# Reading the interface of a minibinder for a bacterial FCD domain-containing protein

The starting design is a 67-residue minibinder that lays its third and fourth helices against a largely helical surface of the target, a bacterial FCD domain-containing protein. None of the binders here has been made or assayed, so all structures and effects on binding are predictions.

Target sequence: MPTPFESAQLNLQLFDLRRENVLREARHWFLFEFNPETFDELVNVIRSERNAAFRMVVGYWDMAASLVITGAIDGDAFRAAHGEIFGTFSKIHPFLAQFRTAVNEPEFCKHMEAVVLAAPDAEGILSRRREALRAAAKSRLTERRSSPAN

Starting design: SESRLEKRLKEVAKENGITMDEVTKDNLLYDQVMERFGNDDKYDLDEEEIDGLVAILIHYVKAKKAQ

Here is the predicted structure of the unmutated complex.
């Protein structure tokens, strides 16, 4: 088992890793520009040039969460340091069961799911984060003069 | 001058009943974080990033105290 210092250092390394420019841009898009309202909208994103950004963000958070599942990082410390994981998962959560079936990946996001849902009032947190991010996305659409409705 | 990171750290430490002596004394993690991120002129951290760094530091201090 890691010492408290080793666990804290690993937690800091995760923080630093997600600040790499390409991942930082992908995370920004995922939080503020990607807001699927239906499963079909989610599938359309995966079939677009945004698939790489989608996979990169999900892959990072699922890998980071796996360190909690294996006991390398304390779950409470992780959730406190990486609150963005709730916003990220909130966009996938409504579609997760359907997505796993459609792509035949029954374990897709399993670590992220486990770590997020272990939080007290996880469903409430997810609901509030999803609504806040939807509001932010609508403000961006108004600012850009309207995205194609299609 | 005091950075936004240090101001937030002081606030959260107080909320958790932790003195700044406990945060700063013999704490290599604190030194590393402040050396790297404690200068507002060099890094434009957003609120989520500040809260994350503060959480890492506070959790570590709590773990040290529990030993």
């Amino acid at each position: 088992m890691p010492t408290p210092f080793e666990s804290a250092q690993l937690n800091l390394q995760l923080f630093d890793l997600r600040r790499e420019n390409v991942l930082r841009e992908a995370r920004h898009w995922f939080l503020f520009e990607f807001n699927p309202e239906t499963f079909d909208e989610l599938v359309n994103v995966i079939r677009s040039e945004r698939n790489a950004a989608f996979r990169m963000v999900v892959g990072y958070w699922d890998m980071a969460a796996s360190l909690v599942i294996t006991g390398a990082i304390d779950g409470d410390a992780f959730r406190a340091a990486h609150g963005e994981i709730f916003g990220t998962f909130s966009k996938i959560h409504p579609f997760l069961a359907q997505f796993r079936t459609a792509v035949n990946e029954p374990e897709f996001c399993k670590h992220m799911e486990a770590v997020v849902l272990a939080a007290p009032d996880a469903e409430g947190i997810l609901s509030r984060r999803r609504e806040a991010l939807r509001a932010a996305a609508k403000s961006r659409l108004t600012e850009r003069r309207s995205s194609p409705a299609n | 001058s005091e950075s936004r990171l240090e101001k937030r750290l002081k606030e959260v430490a107080k909320e958790n009943g932790i003195t700044m002596d406990e945060v700063t004394k013999d704490n290599l993690l604190y030194d590393q974080v402040m050396e790297r991120f404690g200068n507002d002129d060099k890094y434009d951290l957003d609120e989520e990033e500040i809260d994350g760094l503060v959480a890492i530091l506070i959790h570590y201090v709590k773990a040290k105290k529990a030993q």

At one end of the interface, binder L28, L29 and Y60 gather around target F5. In the middle, binder V33 and I56 meet target L12, while binder F37, E49 and L53 rest against target F15. Binder R36, E48 and E49 form salt bridges nearby.

Each mutant makes one swap in the template, the best binder so far.

## 1. E49V

What happens when valine replaces this glutamate in helix 4?

Prediction: The mutant scores far below the template, which stays unchanged. Binder E49 lies against target F15 and forms salt bridges with target R19 and R24. Valine still touches F15 but cannot pair with the arginines, and binder F37 loses its own contact with F15. The missing negative charge probably explains much of the drop.

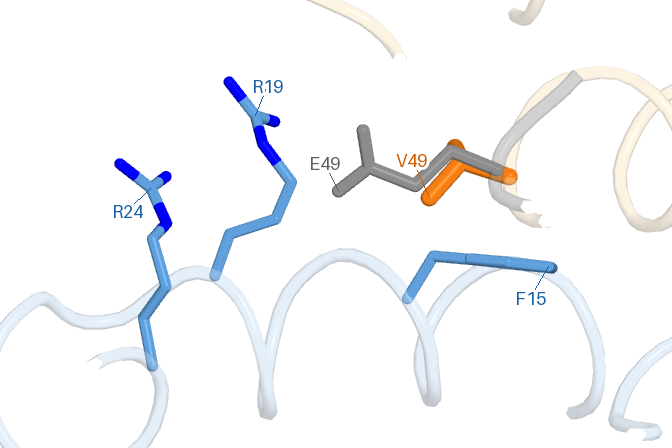
E49V, with the old side chain in gray, the new one in orange, and target F15, R19 and R24 in blue. Throughout, dashed lines are the polar contacts of just the one model drawn; some don't hold up in repeat predictions, and the text doesn't count them.

## 2. N39D

Does it matter if a loop asparagine becomes aspartate?

Prediction: The two designs score about level, and N39 stays. Neither side chain keeps a lasting contact with the target, so the added charge presumably has little to act on.

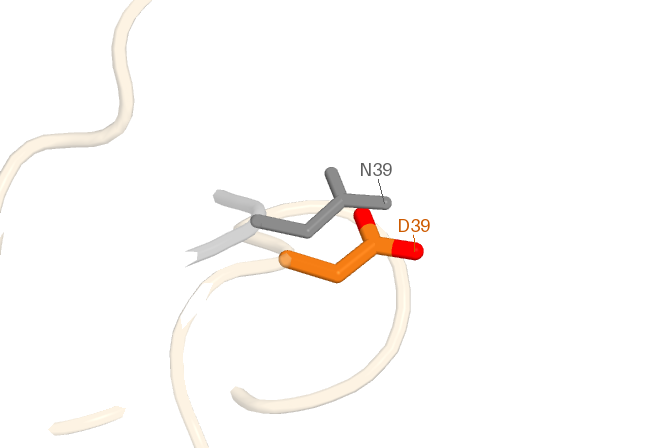
The N39D swap, with no target residue near enough to be drawn.

## 3. L29D

How does aspartate fare in place of this leucine in helix 3?

Prediction: It scores below the template and is set aside. Like leucine, it touches target F5, and it adds a hydrogen bond to target Q9. That bond may not repay the cost of drawing a charged group out of water and placing it beside an aromatic ring.

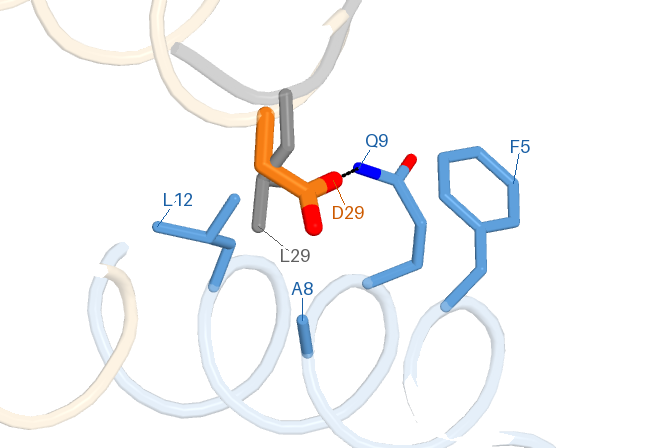
L29D beside target F5, A8, Q9 and L12.

## 4. H59N

What follows from trading the histidine in helix 4 for asparagine?

Prediction: The result is roughly a tie, so the template keeps H59. Histidine hydrogen-bonds to target D74 and rests on target A77, whereas asparagine only grazes target A77 and A80. Either the hydrogen bond is worth little, or new contacts elsewhere offset its loss, such as a salt bridge from binder E49 to target R27.

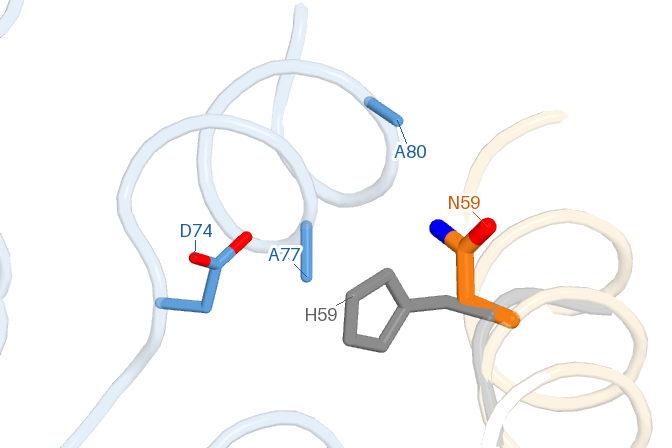
H59N with target D74, A77 and A80.

## 5. G52Y

What if a glycine in helix 4 becomes a tyrosine?

Prediction: This mutant scores below the template, and glycine remains. G52 hardly reaches target A81. Tyrosine presses against target F15, R18, A81 and H82, and hydrogen-bonds to H82 and the backbone of target N11. These gains do not explain the decline, though the ring may crowd a spot where the helices approach closely.

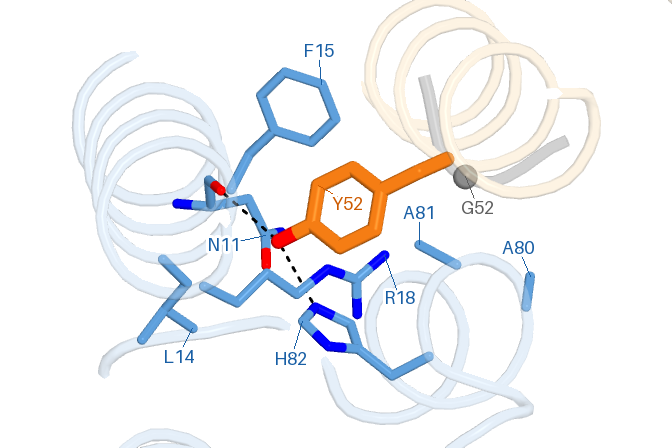
G52Y among target N11, F15, R18, A81 and H82.

## 6. I56S

How does serine compare with isoleucine in the middle of helix 4?

Prediction: Serine scores below isoleucine and is not kept. Binder I56 fits against target N11, L12 and A81, but serine reaches only A81. A small polar group probably leaves this space underfilled, and the polar contacts gained elsewhere do not make up for it.

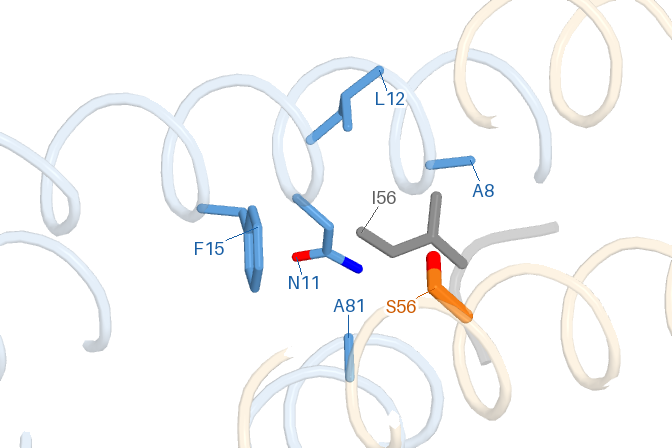
I56S facing target A8, N11, L12, F15 and A81.

## 7. L53M

What does exchanging leucine for methionine do in helix 4?

Prediction: The swap scores below the template, so L53 stays. Either residue touches target F15, but in the mutant, binder F37 loses that ring and binder E49 loses its salt bridge to target R24. The longer, unbranched chain may unsettle its neighbours despite being similarly nonpolar.

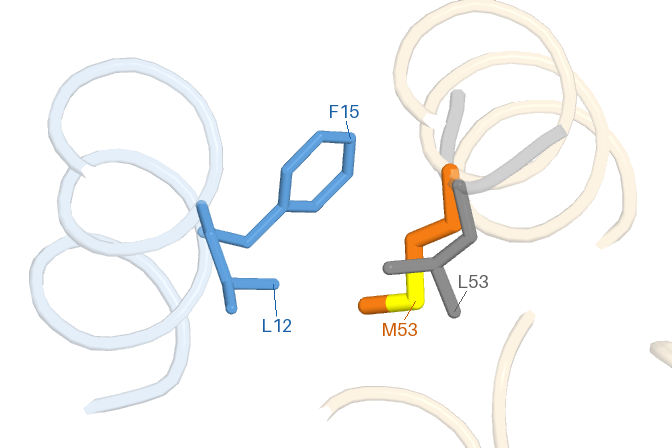
L53M next to target L12 and F15.

## 8. F37Y

What comes of adding a hydroxyl to this ring in helix 3?

Prediction: F37Y scores above the template and takes its place. Tyrosine preserves the contact with target F15, reaches target R19 and hydrogen-bonds to target D16, against which binder R36 now also nestles. A ring with a polar tip seems well suited to this border between nonpolar and charged surface.

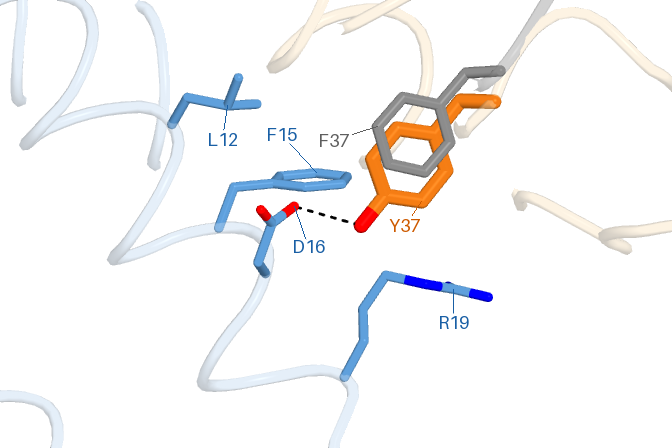
F37Y with target L12, F15, D16 and R19.

## 9. Y60M

With Y37 in the template, what happens when methionine replaces the tyrosine in helix 4?

Prediction: The mutant scores about the same, and Y60 is retained. Methionine covers target P4, F5 and A8 just as tyrosine does. This suggests that the patch needs nonpolar bulk, which need not be aromatic.

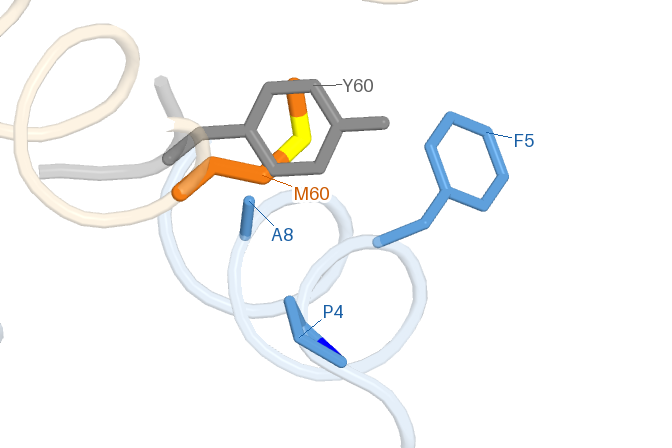
Y60M against target P4, F5 and A8.

## 10. R36Y

How does the design respond to tyrosine in place of the arginine in helix 3?

Prediction: It scores below the template, and the swap is dropped. Binder R36 leans on target D16 and forms a salt bridge with it, while tyrosine finds no stable partner on the target. Losing the charge pair is the likely cost.

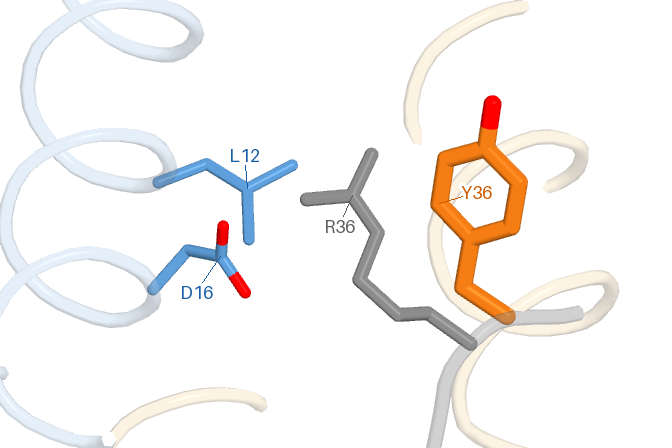
R36Y near target L12 and D16.

## 11. I56S

What does serine do at position 56 now that the template carries Y37?

Prediction: Again it scores below isoleucine, which stays. Here I56 touches target N11 and A81, and serine gives up N11. The same outcome in two backgrounds strengthens the inference that this position needs a larger, nonpolar side chain.

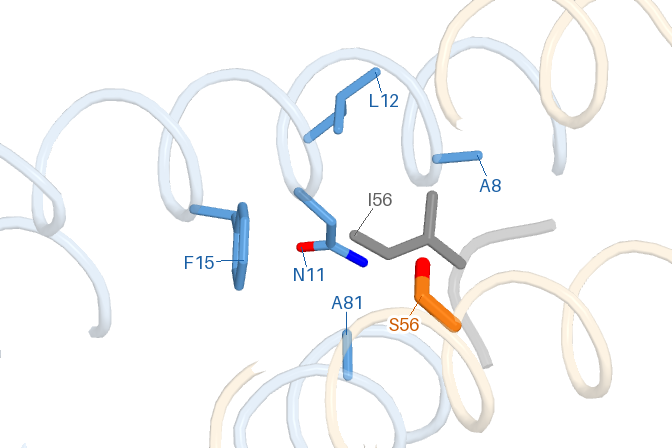
I56S shown with target N11, L12 and A81.

## 12. Y60R

What if the tyrosine in helix 4 becomes arginine?

Prediction: The mutant falls far below the template and is discarded. Arginine still touches target F5 and A8 but loses target P4. Binder L28 also parts from F5, and binder Q67 from P4. Since methionine is tolerated here, the trouble is more likely a charge on a nonpolar patch than the missing ring.

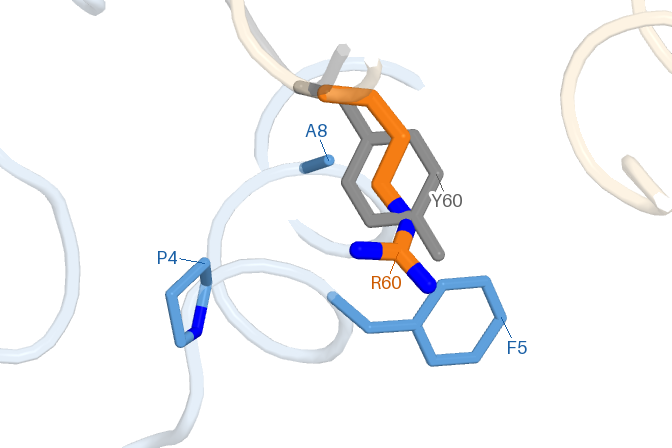
Y60R alongside target P4, F5 and A8.

## 13. I56M

Where does methionine stand against isoleucine at position 56?

Prediction: They score about even, leaving I56 in place. Methionine keeps the contacts with target N11 and A81 and adds target L12. Taken with the serine mutants, this implies that size and nonpolar character matter more here than exact shape.

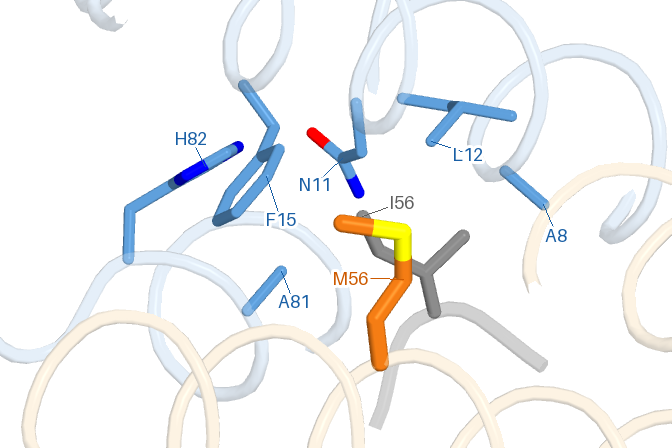
I56M among target N11, L12, F15, A81 and H82.

## 14. R36K

Does it make a difference whether arginine or lysine occupies position 36?

Prediction: Lysine scores above arginine, and the template now carries R36K/F37Y. The salt bridge to target D16 survives, although arginine's additional close packing against that residue is gone. Keeping the charge pair plausibly separates lysine from tyrosine, but the contacts do not show why it surpasses arginine.

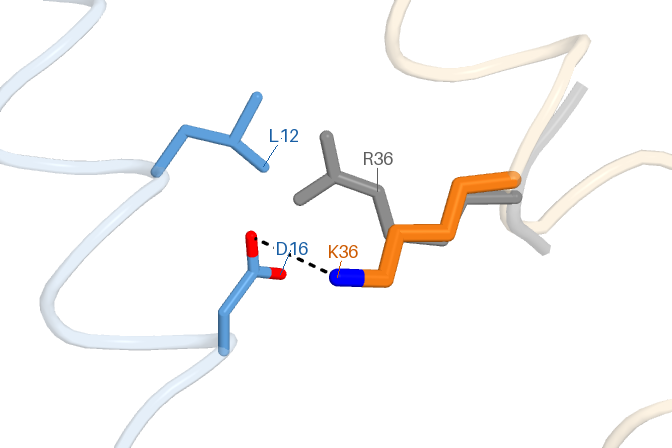
R36K beside target L12 and D16.

## 15. L29K

What is the effect of lysine in place of leucine at position 29?

Prediction: This swap scores far below the template, so L29 remains. Leucine here touches target A8 and Q9. Lysine does too, adding target F5 and a hydrogen bond to Q9, but binder Q32 loses its own bond to Q9 and binder L28 leaves F5. Together with L29D, this suggests that the position suits neither sign of charge.

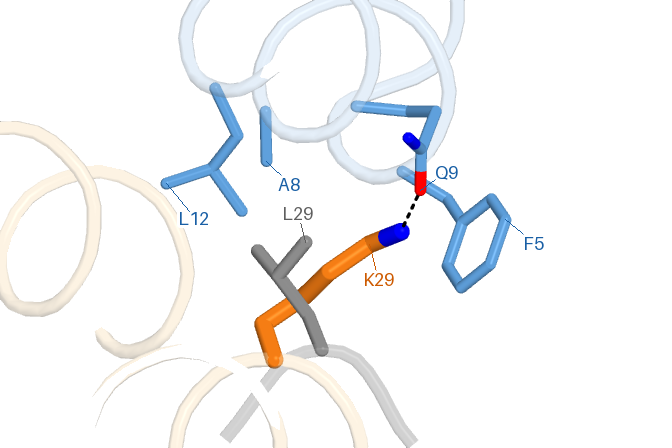
L29K with target F5, A8, Q9 and L12.

## 16. H59R

How does arginine compare with histidine at position 59?

Prediction: Arginine scores below it and is not carried forward. H59 rests on target A77, and arginine extends to target D76 as well, without forming a salt bridge. Meanwhile binder L28, L29 and Q32 lose contacts with target F5, A8 and Q9, respectively. The long side chain may shift how helix 3 sits.

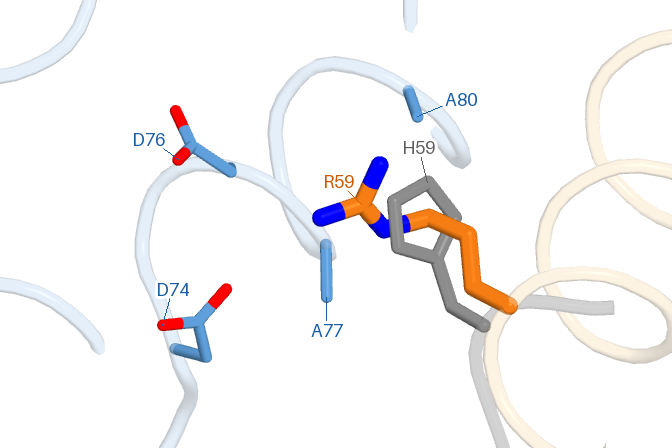
H59R near target D74, D76, A77 and A80.

## 17. Y43V

What happens when a loop tyrosine becomes valine?

Prediction: The mutant scores above the template and replaces it. Both residues merely brush target R19. Elsewhere, binder E48 gains a salt bridge to target R18, though it also nears the like-charged target E84, and binder E49 gains one to target R24. The benefit may be indirect, with a smaller loop residue letting these glutamates settle against the arginines.

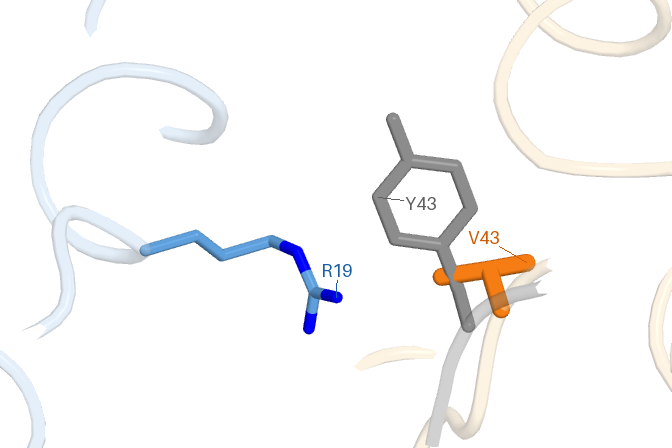
Y43V next to target R19.

## The final design and what the target wants

The best design of the series carries R36K/F37Y/Y43V. It scores far above the start, and its interface is predicted with confidence.

Final design: SESRLEKRLKEVAKENGITMDEVTKDNLLYDQVMEKYGNDDKVDLDEEEIDGLVAILIHYVKAKKAQ

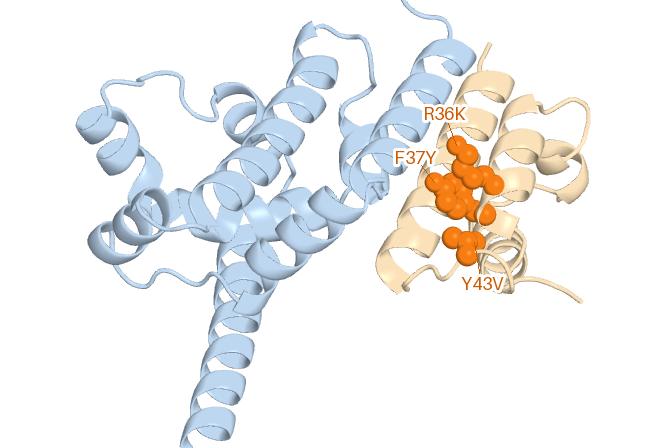
The whole final complex, with the target in pale blue, the binder in pale orange, and the side chains changed by R36K/F37Y/Y43V as orange spheres.

The predictions favor uncharged, largely nonpolar side chains along the strip formed by target P4, F5, A8, L12 and F15. On the binder, that means leucine at 29 and 53, isoleucine or methionine at 56, and tyrosine or methionine at 60.

Where the target surface turns charged, they favor complementary partners: binder K36 for target D16, and binder E49 for target R19 and R24. Binder Y37 links the two regions, with its ring on target F15 and its hydroxyl at D16. In the nearby binder loop, valine is preferred to tyrosine at 43.

The modelled outcomes argue against a charge at binder position 29, arginine at 59 or 60, tyrosine in place of G52, methionine at 53, serine at 56, and giving up the charge at 36 or 49. Added contacts are a poor guide on their own, so judge each swap also by what its neighbours keep.